The target is a bacterial AsnC family transcriptional regulator.

Target sequence: MIKIDETDLRILALLQKNGRITNRELSEELGLSPTPIFERVKKLEKSGIIAHYSAVLDASKLGKHLYAFAHISLKDHTKEKVAQFSADINEMEEVQECHYVTGDSDFILKILLSSMEDYRDFMMNKIFELQNIAKVESFLSLSVAKRNNFISLQSNEMKSLESRL

Starting nanobody, numbered sequentially along the chain: QVQLQESGGGLVQAGGSLRLSCTTSGFTGDPYADSWFRQAPGEEREFVGAIYWRYGTTDYADSVKGRFTISRDNAKNTFYLQMNSLKTEDTAVYYCARVVARSLFSWEMVWGQGTQVTVSS

Folding the sequences together gives this model.
């Protein structure tokens, strides 16, 4: 639907690395005048390809030292009950991601908390007070080997995406 | 086999009292919490209250605070829901449940089959 060219891809790559990059800095990096760059960024924002801008925080400096991945099995798998679980999870600030998955579990949650004690309290006071929990299996992150928030932006992949949009 | 079995349900007049029992058997993991839920016809199952094993602390839904009390008798492998000052809104199927630790980070929730409580005006 929206047409994305090589210059748009380069803009997106620079913005992923530095969301505060200015049109002047983009102009310098790309060798283009600021007006076409401004219009391209507006196009990418309006289209929703740039979803929003946000700061990335260092969780450990904020006392949040525990990442956990909880595999949740529900008792009842009807459409209404699955939707209710998702709605309940969306109210929990401790949960960063909630994925409805294939396999032996129904959901995988990515949870960020301060300590193991807080994790146990979260499970007892929030998760197990939900109506439809059958089983929880937790996997604690011992260390982070790789974390990549960037989407790969190769021009041949983007041409395929363009044909699907 | 049945690991949790509710009993003590029935018909009671508004303002009355009723005690539900949940008999536990055949558990191999460490219990973490024993709880009660309820479900009125056409409604979602809702949390009523829990008693936690670690310190025996309790937690209750706002709708039942001050009227319902959960207790445990470990010698009888039974926990209870004492329901006082019953209202017609308390009419539901009541389920007991147990959170069991299989390991430090693996929990299961085991459910009873339910017992009907009907509060008449």

All structures and binding changes described here are computational predictions, not experimental observations.

## Trial 1: W107D

The CDR3 substitution W107D is predicted to be damaging, so the starting design remains the running best. The tryptophan lies against target Y119, M123, M124, F128 and V136, and its backbone hydrogen bonds to that of V136. The variant cannot be placed reliably on the target, plausibly because a short, charged aspartate is a poor match for this hydrophobic patch.

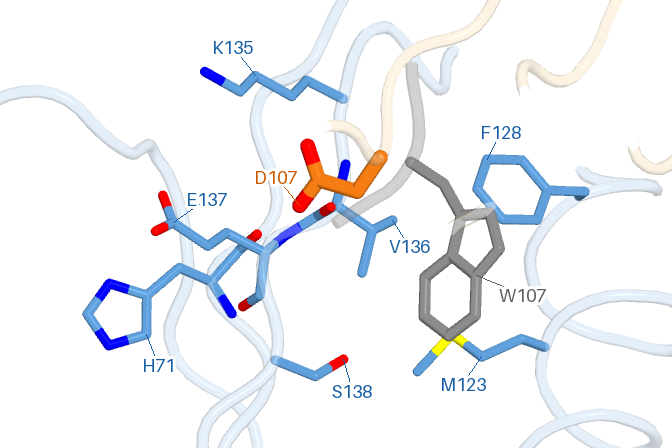
W107D laid onto the earlier pose, with the old side chain gray, the new one orange and target residues, including M123, F128 and V136, blue. Dashes in these pictures mark polar contacts in a single prediction; the text counts only contacts that most of the models share.

## Trial 2: R54L

R54L, in CDR2, leaves predicted binding about the same and is not kept. Leucine removes a positive charge close to target R120, but only grazes that residue. The repulsion it relieves probably costs little in the first place.

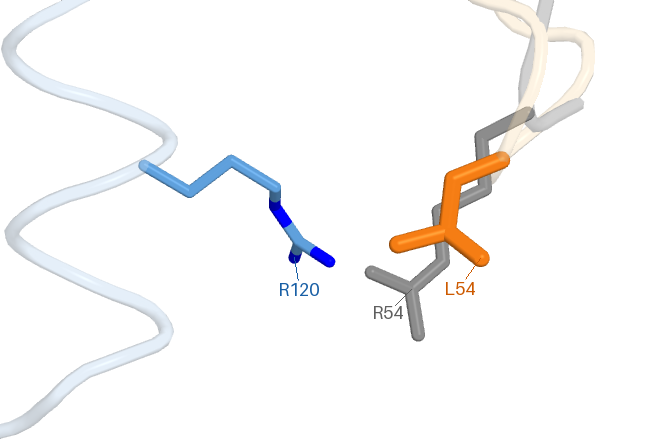
R54L beside target R120.

## Trial 3: W107I

With W107I, the modelled interaction gets weaker, and tryptophan stays. No dependable pose emerges for the variant. Isoleucine is hydrophobic, but probably too small to span the surface from target Y119 to V136 as the indole ring does.

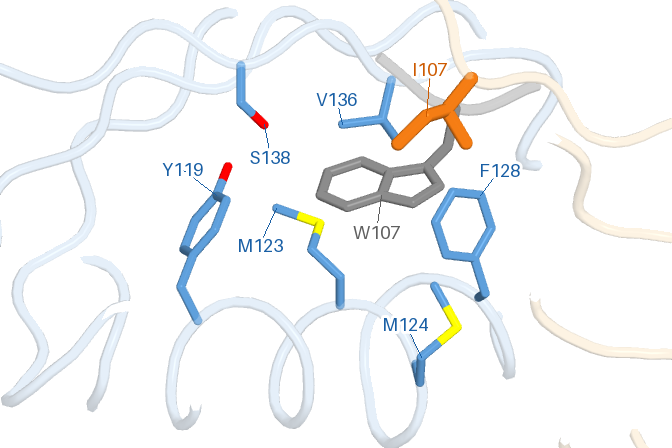
W107I overlaid on the earlier pose, near target Y119, M123, M124 and F128.

## Trial 4: Y52R, W107Y and M109K

Together, Y52R, W107Y and M109K score below the running best and are dropped. In the starting design, CDR2 residue Y52 touches target M124 and hydrogen bonds to E129, while CDR3 residues W107 and M109 both rest on target F128. The substitutions shrink one ring and bring positive charges to a largely nonpolar surface, but the resulting pose is uncertain and none can be blamed individually.

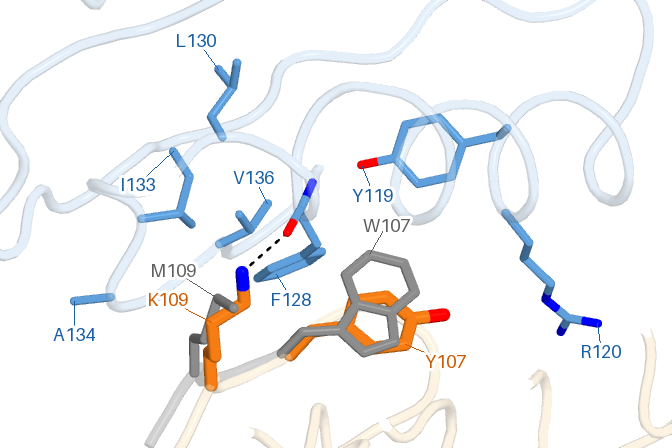
W107Y and M109K, with target Y119, F128, I133 and V136.

## Trial 5: F105N

Predicted binding is weaker with F105N in CDR3, so phenylalanine is retained. Its ring contacts target M116, S138 and L140, and its backbone pairs with S138. Asparagine could in principle keep that pairing but offers much less nonpolar surface, a likely explanation that the unsettled pose cannot confirm.

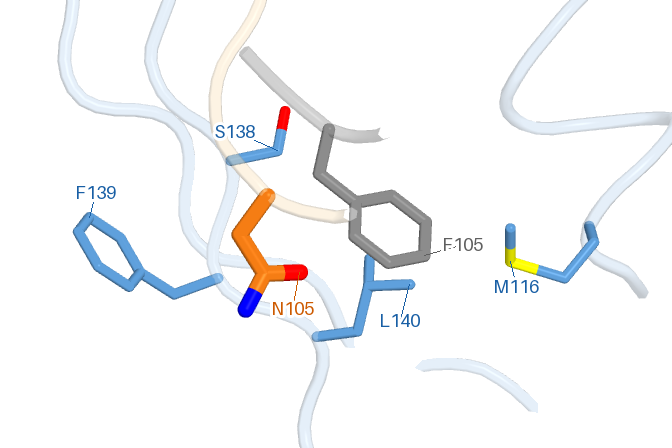
F105N near target M116, S138 and L140.

## Trial 6: S106R

S106R, also in CDR3, weakens the modelled interaction and is set aside. Serine only brushes target V136 and E137, and the arginine variant has no trustworthy pose. Although arginine might pair with the glutamate, its bulk may disturb binder residues 105 and 107, whose backbones bond to the target strand.

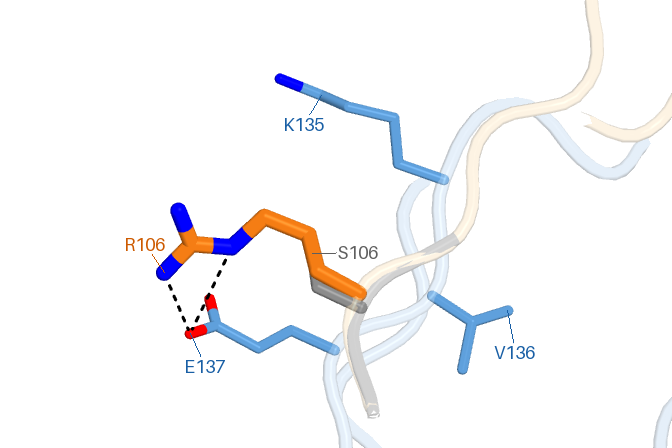
S106R alongside target K135, V136 and E137.

## Trial 7: A33R

A33R, in CDR1, is predicted to be advantageous and becomes part of the running best. Alanine hardly reaches target M124, whereas arginine hydrogen bonds to the backbone of M124 and F128. Its long side chain can deliver donors to carbonyl oxygens in this helical region, which probably explains the gain.

Elsewhere, binder F105 trades packing on target S138 for Y119 and R120, and binder E44 loses its hydrogen bond to target Q131.

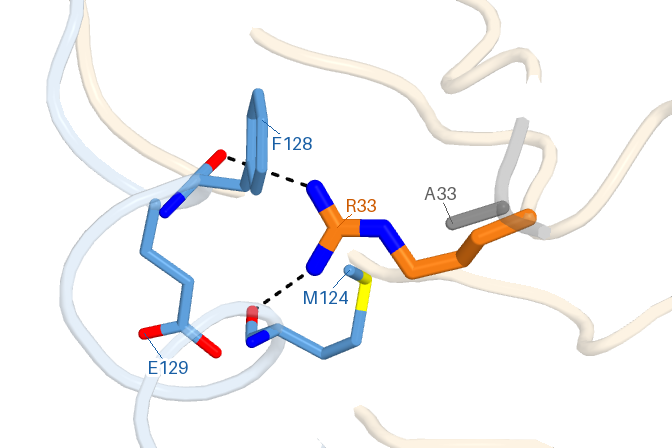
A33R with target M124, F128 and E129.

## Trial 8: R33F

R33F scores level with the running best, which keeps its arginine. Phenylalanine replaces the hydrogen bonds with packing against target M124, F128 and E129. Binder F37 also gains contact with target L130 and Q131, and binder Y52 bonds to target D121, while binder E108 leaves target K135. This position seems able to contribute through either polar or aromatic contacts.

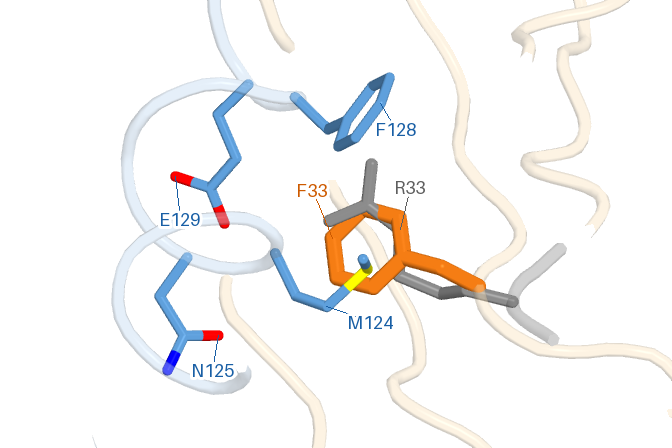
R33F near target M124, N125, F128 and E129.

## Trial 9: E108Q

The CDR3 substitution E108Q makes predicted binding much weaker and is rejected. Glutamate lies against target K135, and glutamine has nearly the same shape without the negative charge. Lost electrostatic attraction is a reasonable inference, though there is no reliable pose to account for so large an effect.

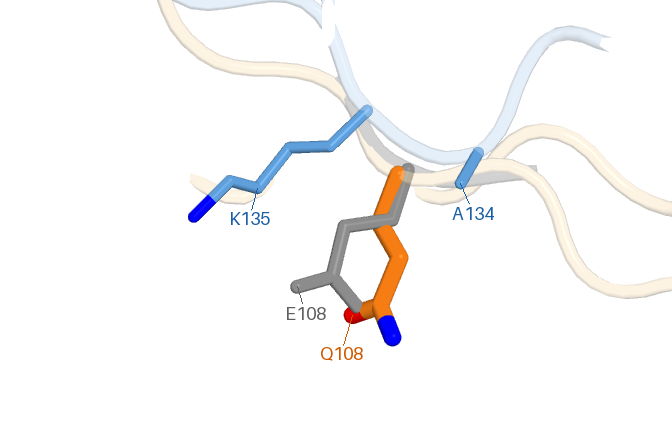
E108Q beside target A134 and K135.

## Trial 10: W107Y

On its own, W107Y scores below the running best and is not adopted. Tyrosine preserves the backbone bond to target V136 and the packing on M124 and F128, but no longer packs against Y119, R120, M123 or V136. Among other shifts, binder F105 loses a hydrogen bond to target S138, and binder E44 regains one to target Q131. Even another aromatic ring appears to cover too little of this patch.

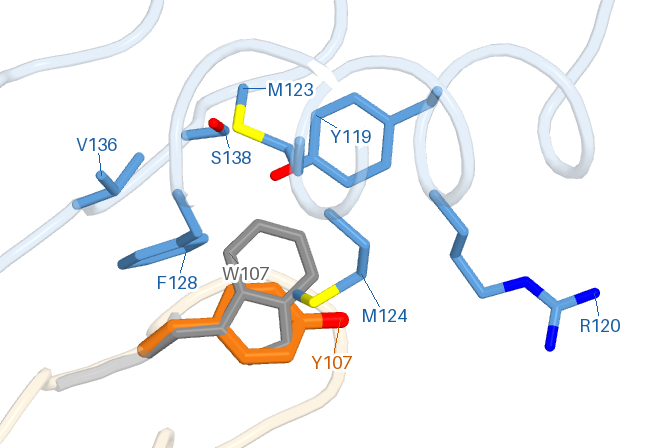
W107Y with target Y119, M123, M124, F128 and V136.

## Trial 11: R33K, Y52R and W107M

Combining R33K, Y52R and W107M is predicted to be severely damaging, and none is carried forward. All three original residues contact target M124, with binder R33 and W107 also engaging target F128. Disturbing them together may undo the grip on this helical region, but the variant's placement is unclear and their effects cannot be separated.

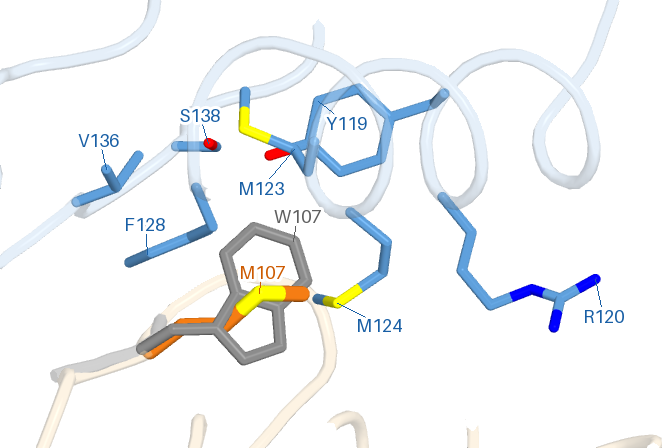
W107M near target Y119, M123, M124 and F128.

## Trial 12: M109R

The modelled interaction gets stronger with M109R, which joins A33R in the running best. Like methionine, arginine rests on target F128 and pairs its backbone with A134. It adds hydrogen bonds to the backbone of target F128, L130 and Q131, while binder F37 gains contact with Q131.

Arginine seems to suit this junction of helix and loop because its aliphatic stem preserves the packing while its tip reaches backbone carbonyls.

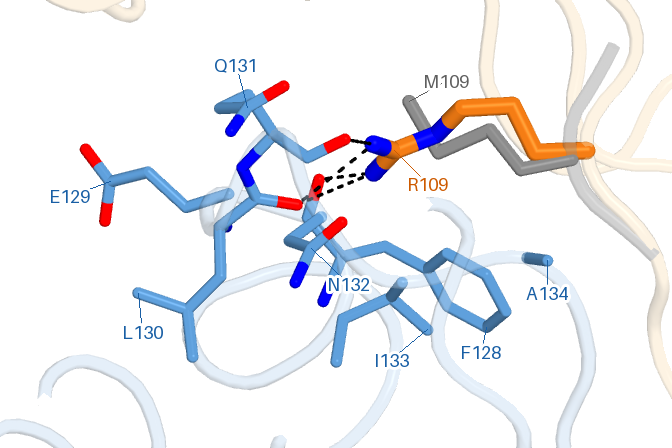
M109R with target F128, L130, Q131 and A134.

## Trial 13: D59H, V99L and R102L

D59H, V99L and R102L together score above the running best, and all are kept. In CDR2, histidine replaces an aspartate that sits unfavorably near target E129 and hydrogen bonds to that glutamate. In CDR3, L99 contacts target M124 and F128 as valine does, and L102 settles against target K135, where arginine has no lasting contact.

Binder S106 and R109 gain hydrogen bonds to the backbone of target S138 and I133, respectively, while binder R33 and W107 lose some packing. Reduced charge repulsion and added nonpolar contact may both help, but no single substitution can take the credit.

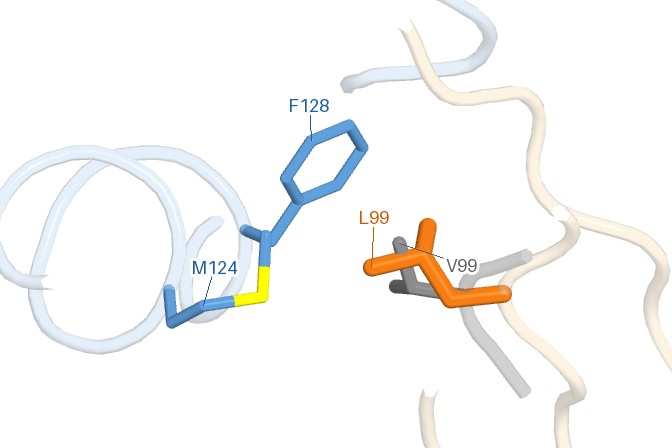
V99L beside target M124 and F128.

## Trial 14: S106W

With S106W, predicted binding is far weaker, so serine stays. Tryptophan still touches target E137 but loses serine's hydrogen bond to the S138 backbone, and binder L102 loses contact with target K135. Taken with S106R, this suggests that large side chains fit poorly here.

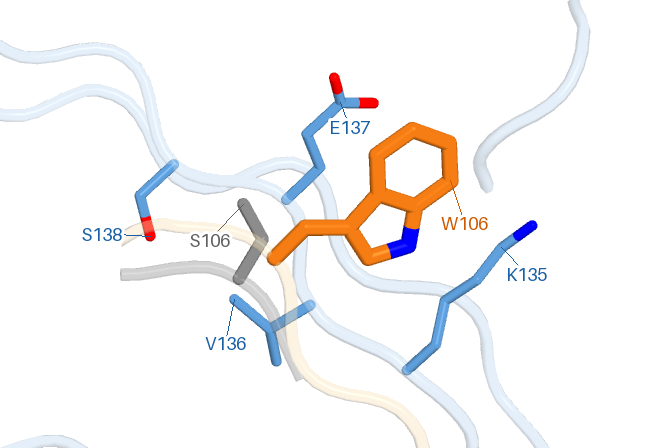
S106W alongside target K135, E137 and S138.

## Trial 15: V100L

V100L, in CDR3, is predicted to be tolerated, with no clear gain, and is left out. Neither valine nor leucine makes a persistent contact with the target, consistent with the neutral result.

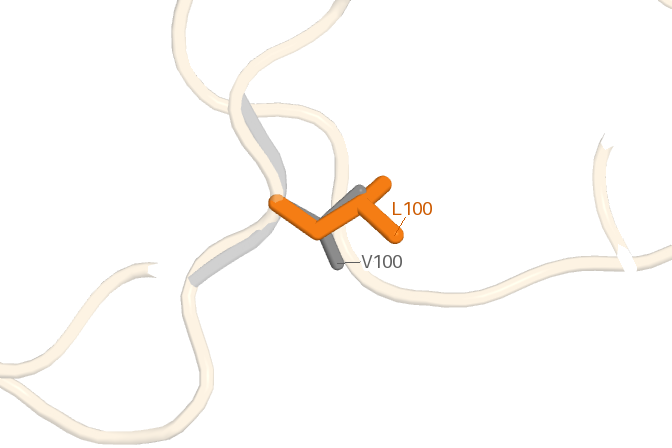
V100L, with no target residue close enough to be drawn.

## Trial 16: F105Y

F105Y leaves the modelled interaction essentially unchanged, and the running best keeps phenylalanine. Tyrosine retains the packing on target M116, Y119, R120 and L140 and the bond from its backbone to S138. It adds a hydrogen bond to target R120, whose benefit may be offset by the cost of taking the hydroxyl out of water.

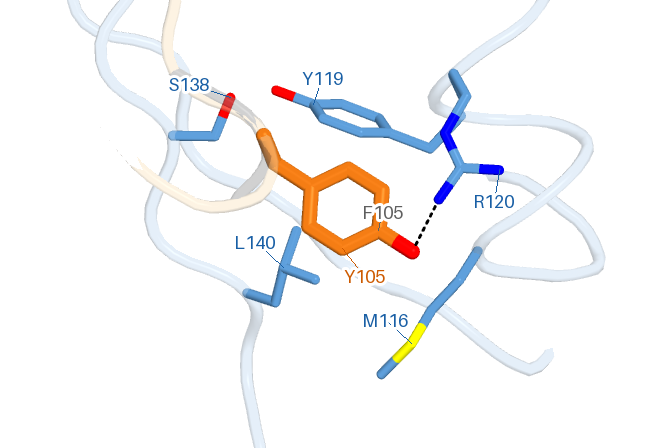
F105Y with target M116, Y119, R120 and L140.

## The overall best design

The best design carries A33R, D59H, V99L, R102L and M109R. Its predicted binding is far stronger than that of the start, and its interface is modelled with confidence.

Final sequence: QVQLQESGGGLVQAGGSLRLSCTTSGFTGDPYRDSWFRQAPGEEREFVGAIYWRYGTTHYADSVKGRFTISRDNAKNTFYLQMNSLKTEDTAVYYCARLVALSLFSWERVWGQGTQVTVSS

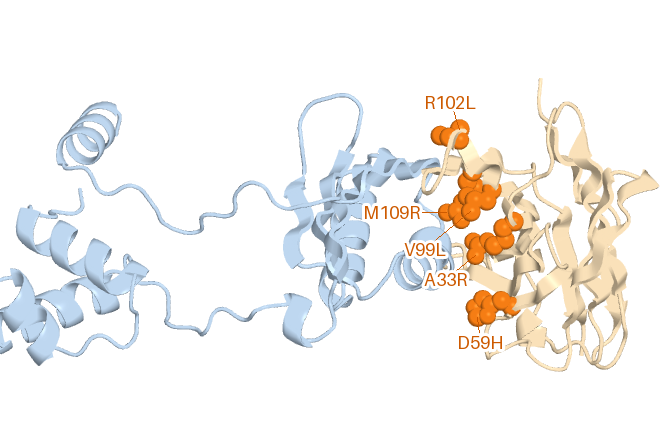
The final complex, with the target pale blue, the binder pale orange and side chains that differ from the start as orange spheres.

The predictions favor a binder that covers the hydrophobic surface around target M123, M124 and F128 while pairing its CDR3 backbone with the strand from target A134 to S138. On the binder, this calls for tryptophan at 107 and an aromatic ring at 105. They also favor arginine at 109 to reach the target backbone, arginine or phenylalanine at 33, a small serine at 106, and glutamate at 108 beside target K135. Histidine at 59 and leucines at 99 and 102 are supported only as a set.

The substitutions tried at binder positions 54 and 100 make little predicted difference. Those to avoid, according to the predictions, shrink binder W107, replace the ring at 105 with a small polar group, add bulk at 106 or neutralize the charge at 108.